Side-chain substitutions in a minibinder against KhpA

Target, the RNA-binding protein KhpA from the Terrabacteria group (possibly a single domain of it): MAINYDVLIKNMVTPLVLHPEDVLVKTLADDGNELAIQVLVHEDDLGRVIGKGGKIASAIRTIVYAGASKEGKHVRIDIDAF

Starting binder, 71 residues: SKRKKLIKKNALEFFGSYMEIMKDYKNSPDAKSPKTLKRIKRVKKGVKAIFKFLLKLDPDFDFIKKLIKKV

The site was largely helical. Target M12, P15, L16, I56, A59, I60, I63 and A66 formed a nonpolar surface, accompanied by polar residues such as target K55, T62 and K70. The binder met it with two helices, the first presenting N10, E13, F14, S17, Y18 and I21 among others, and the second R39, R42, V43, I50, F53 and L57. All structures and binding effects here were computed rather than measured, and they may be mistaken.

1. With E13Q in place, the binder was predicted to bind about as well as the starting design. Binder E13, in helix 1, lay against target K55. Glutamine kept that contact and added a hydrogen bond to the lysine's backbone. Trading the charge for that bond apparently made little difference, and the starting design remained the running best.

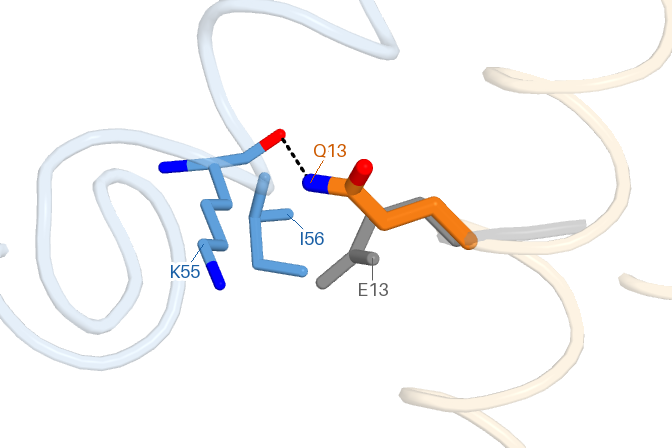
E13Q beside target K55 and I56, with the old side chain in gray, the new one in orange and the target's residues in blue. Each close-up shows one of several predicted models, with close polar atoms joined by dashes; the text goes by what most predictions agree on, which may be fewer bonds.

2. Carrying V43T, the binder was predicted to bind far worse than the running best. Binder V43, in helix 2, rested on target P15, and the variant could not be placed reliably on the target. Threonine has nearly the shape of valine but swaps a methyl for a hydroxyl, so the likely problem was polarity against the proline ring. Valine stayed.

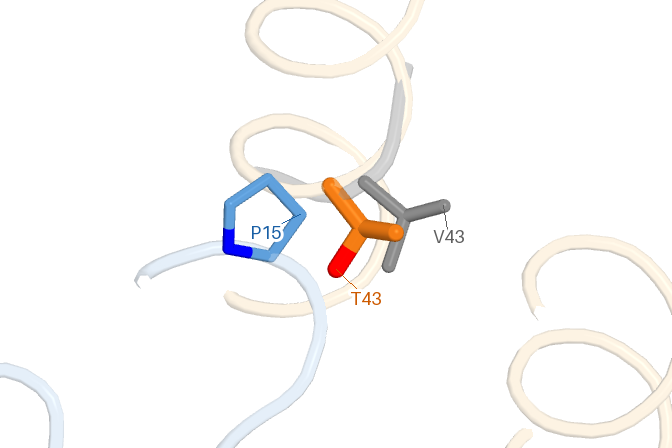
V43T beside target P15.

3. The substitution Y18F brought a large predicted impairment of binding. Binder Y18, in helix 1, lay against target P15 and L16 and hydrogen-bonded to the backbone of target M12. Phenylalanine, which lacks only the hydroxyl, gave no dependable model of the complex. This suggested that the hydroxyl helped anchor the starting design, and tyrosine was retained.

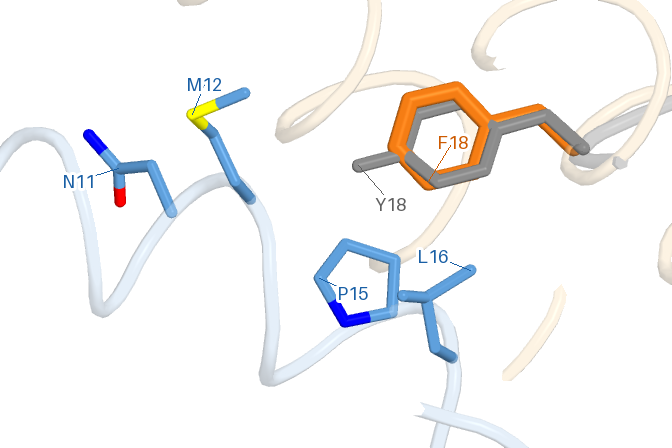
Y18F with target N11, M12, P15 and L16.

4. With N10D in place, the binder was expected to bind much as before. Binder N10, in helix 1, touched target A59 and T62. The similarly sized aspartate kept both contacts and added a hydrogen bond to that threonine. The extra bond brought no clear benefit in this design, and the substitution was not carried forward.

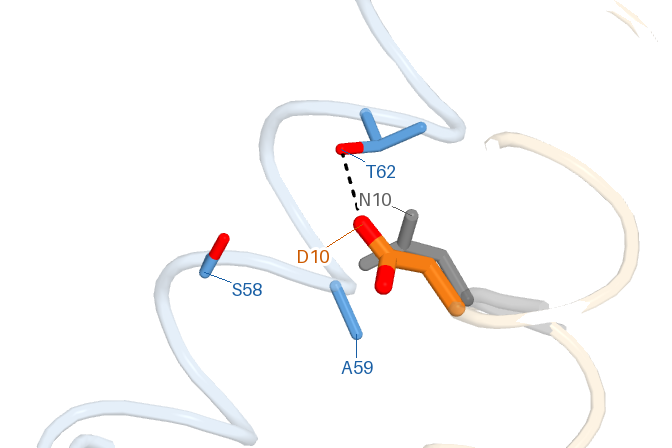
N10D with target S58, A59 and T62.

5. Carrying R3L, the binder was predicted to bind like the running best, which stayed unchanged. Binder R3, near the start of helix 1, only grazed target A66, S69 and K70, and leucine made no consistent contact. With so little contact to lose, this position seemed indifferent to the exchange of a charge for a hydrocarbon.

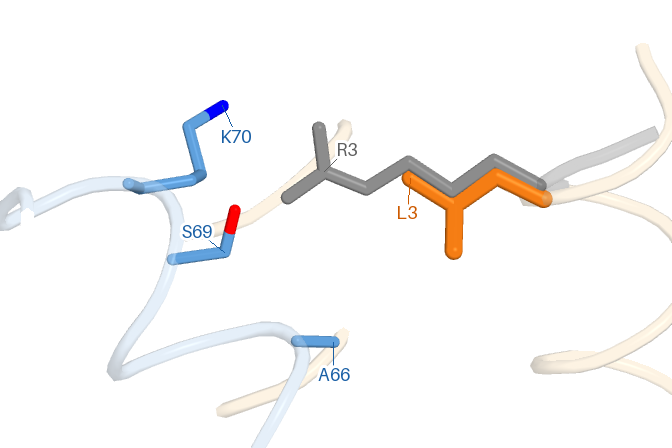
R3L near target A66, S69 and K70.

6. The substitution S17L greatly impaired predicted binding and was dropped. Binder S17, in helix 1, sat against target I56, whereas the variant had no reliable bound arrangement. Leucine is ordinarily a good partner for isoleucine, but it is much larger than serine and may have disturbed the close approach of the helix.

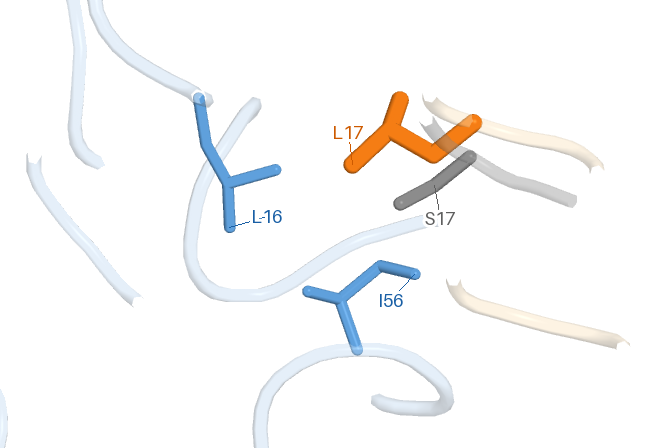
S17L with target L16 and I56.

7. With I21A in place, the binder was predicted to bind better, and this variant became the running best. Binder I21, in helix 1, had leaned on target L16, while alanine only brushed target P15. Elsewhere, binder Y25 gained a hydrogen bond to the backbone of target P15. The smaller side chain may have let this part of the helix settle more favorably, outweighing the lost contact.

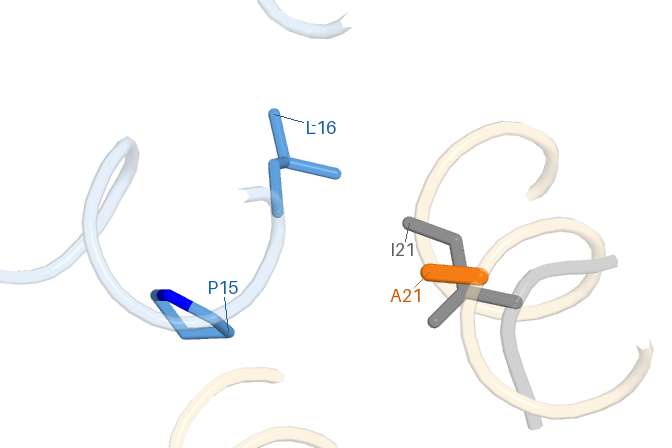
I21A with target P15 and L16.

8. Carrying E13V, the binder was modelled as binding like the running best, so glutamate stayed. Binder E13 now formed a salt bridge with target K55 as well as lying against it. Valine lost the bridge but touched both target K55 and A59. As with glutamine, the charge appeared dispensable, perhaps because another contact compensated.

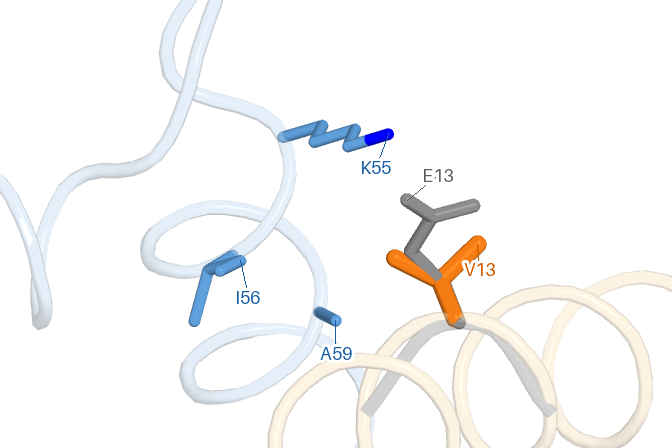
E13V with target K55, I56 and A59.

9. The substitution N10D, now made alongside the retained I21A, enhanced predicted binding and was carried forward. Aspartate again preserved the contacts with target A59 and T62 and added a hydrogen bond to the threonine. This time binder L57 also gained contact with target G67. The local contacts matched those of variant 4 and so did not explain the different outcome. Possibly I21A had shifted the fit enough for the bond to become useful.

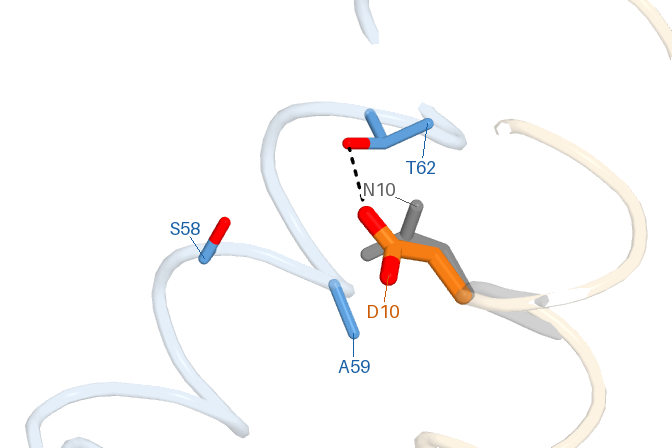
N10D beside target S58, A59 and T62.

10. With L57N in place, the binder was expected to bind far worse, and leucine was kept. Binder L57, in helix 2, nestled among target M1, A66, G67 and K70, with a backbone hydrogen bond to that lysine. The variant yielded no trustworthy complex. A polar amide was probably a poor replacement against these mostly nonpolar surfaces.

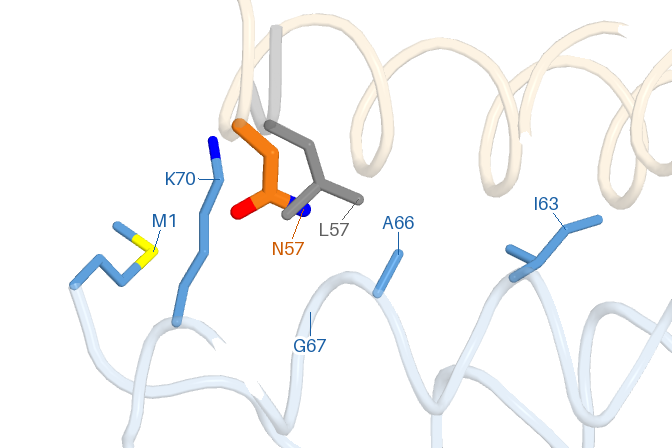
L57N with target M1, I63, A66, G67 and K70.

11. Carrying S17L on top of N10D/I21A, the binder was predicted to bind far worse than the running best. Leucine touched target I56, as serine had, and binder F14, A49 and F53 gained contacts with target L16, N11 and G67, respectively. However, binder Y18 and Y25 lost their hydrogen bonds to the backbone of target N11 and P15, and binder E13 left target A59. The added bulk seemed to displace helix 1, so serine stayed.

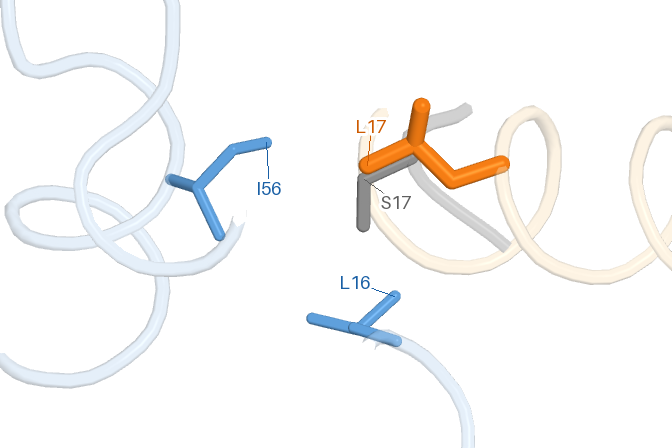
S17L beside target L16 and I56.

12. The substitution D10F caused a large impairment of computed binding and was discarded. Binder D10 had contacted target A59 and hydrogen-bonded to target T62, but the variant could not be positioned with confidence. The phenyl ring cannot make that bond, and it may have been too large for a space that accepted asparagine and aspartate.

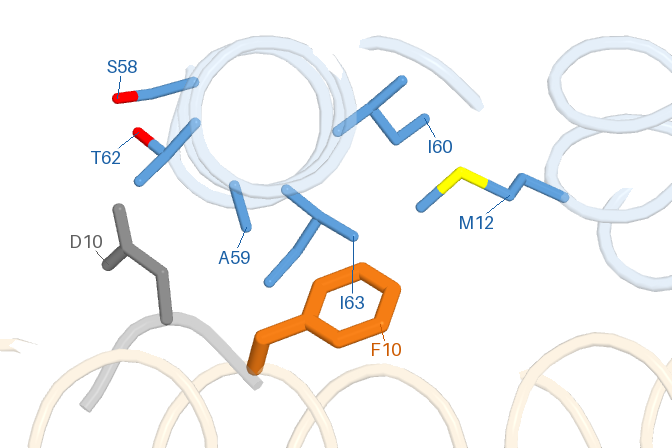
D10F with target M12, S58, A59, I60, T62 and I63.

13. With F14K in place, the binder was predicted to bind far worse, and the running best stood. Binder F14, in helix 1, sat against target M12, I60 and I63, in the middle of the nonpolar surface. Lysine gave no convincing bound structure, probably because it removed the aromatic ring and put a charge where burial would be costly.

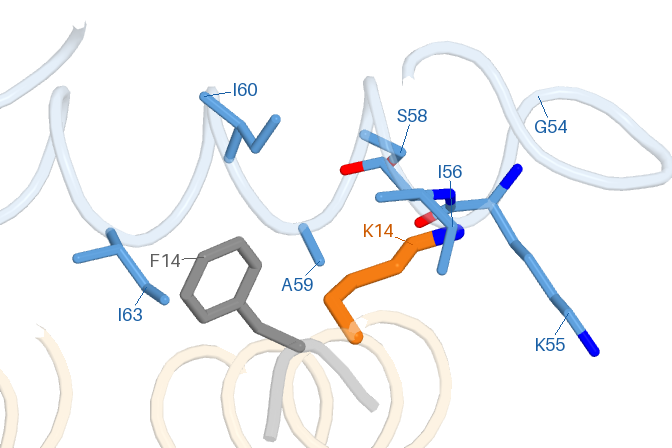
F14K laid onto the earlier design's pose, near target K55, I56, A59, I60 and I63.

14. Carrying R42F, the binder was modelled as binding far worse than the running best. Binder R42, in helix 2, lay on target P20, while phenylalanine met target T14 instead. Binder F14 gained contacts with target L16, I56 and A59, but binder E13 lost target A59, and binder Y25 lost its bond to the backbone of target P15. The ring may have shifted the whole binder unfavorably. Arginine was retained.

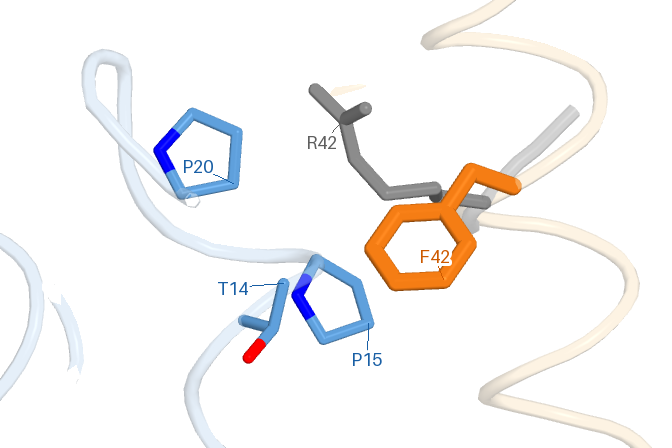
R42F with target T14, P15 and P20.

15. The substitution K56S sharply impaired predicted binding and was not kept. Binder K56, in helix 2, reached target M1, whereas serine made no lasting contact. Binder F53 and L57 also lost that methionine, and binder E13 lost target A59, although binder F14 picked up target L16 and I56. The long hydrocarbon stem of lysine may have helped hold the target's N-terminus against helix 2.

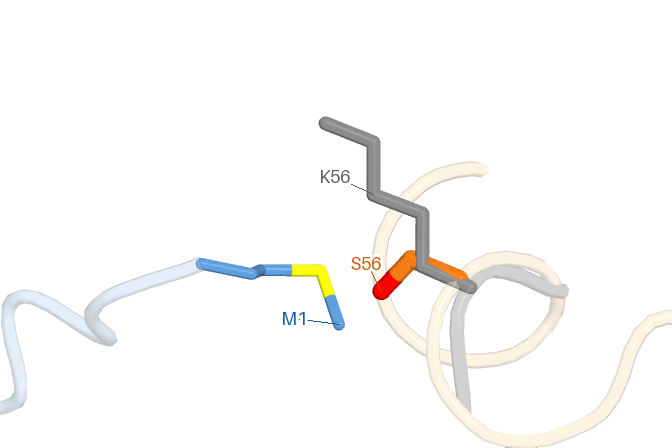
K56S near target M1.

16. With F14W in place, the binder was predicted to bind far better, and the variant became the running best. Phenylalanine had touched target M12, I60 and I63. Tryptophan lay against target M12, P15 and L16 and hydrogen-bonded to the methionine's backbone. Binder A21 gained contact with target L16, and binder D24 reached target L18 and formed a salt bridge with target R48. In exchange, binder Y18 lost its bonds to the backbone of target N11 and M12, and binder E13 left target A59. The indole plausibly suited the site by combining a broad nonpolar face with an NH that took over an anchoring role from the tyrosine.

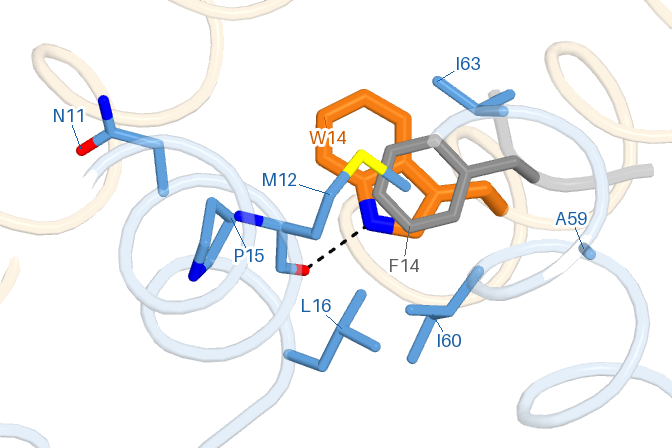
F14W with target N11, M12, P15, L16, A59, I60 and I63.

17. Carrying L57V, the binder was expected to bind worse than the running best, so leucine stayed. Valine preserved the contacts with target A66 and K70 and made a backbone hydrogen bond to the lysine. Binder Y25 gained a bond to the backbone of target P15, and binder I50 met target L8. However, binder W14 and A21 lost target L16, and binder Y18 lost target P15. The shorter side chain may have tilted the binder at the expense of helix 1.

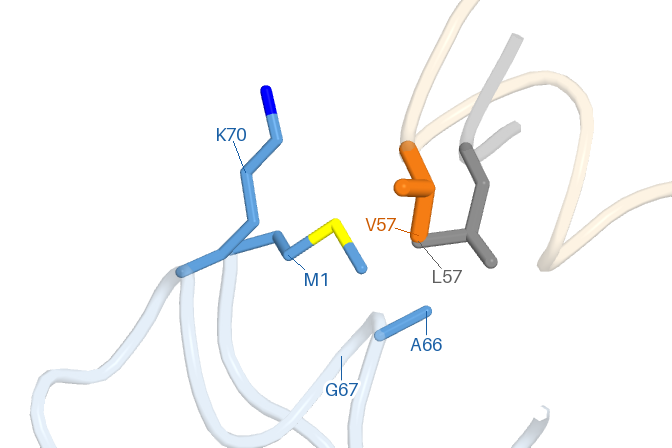
L57V with target M1, A66, G67 and K70.

The best design overall carried N10D/F14W/I21A and was predicted to bind far better than the start, with a confidently modelled interface.

Final binder: SKRKKLIKKDALEWFGSYMEAMKDYKNSPDAKSPKTLKRIKRVKKGVKAIFKFLLKLDPDFDFIKKLIKKV

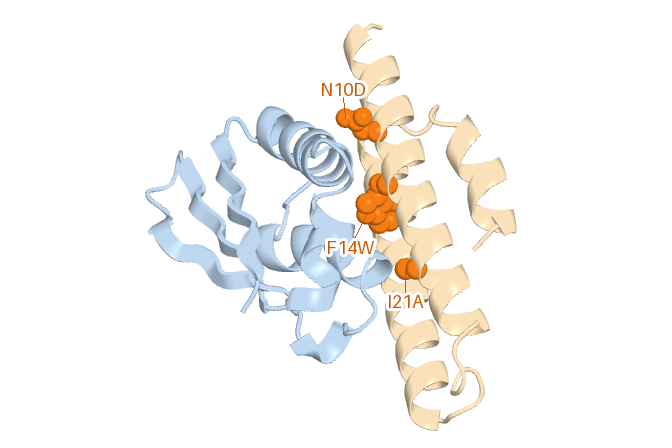
The whole final complex, with the target in pale blue, the binder in pale orange and the N10D/F14W/I21A side chains as orange spheres.

For this target, the predictions favored a nonpolar interface secured by a few well-placed polar bonds. On binder helix 1, they favored tryptophan at 14, covering target M12, P15 and L16 and bonding to the backbone, and small residues at 17 and 21, opposite target I56 and L16. Aspartate at 10, bonded to target T62, helped once alanine occupied 21. Tyrosine was preferred to phenylalanine at 18, although that comparison was made only in the starting design. On helix 2, they favored valine at 43 against target P15, leucine at 57 against target A66 and K70, and the long side chains of binder R42 and K56 against target P20 and M1.

Binder positions 3 and 13 tolerated the substitutions tried. The predictions disfavored lysine at 14, polar replacements at 43 and 57, added bulk at 10 and 17, phenylalanine at 42, and shorter side chains at 56 and 57. New contacts alone did not ensure better predicted binding, which seemed to depend on both helices staying well seated.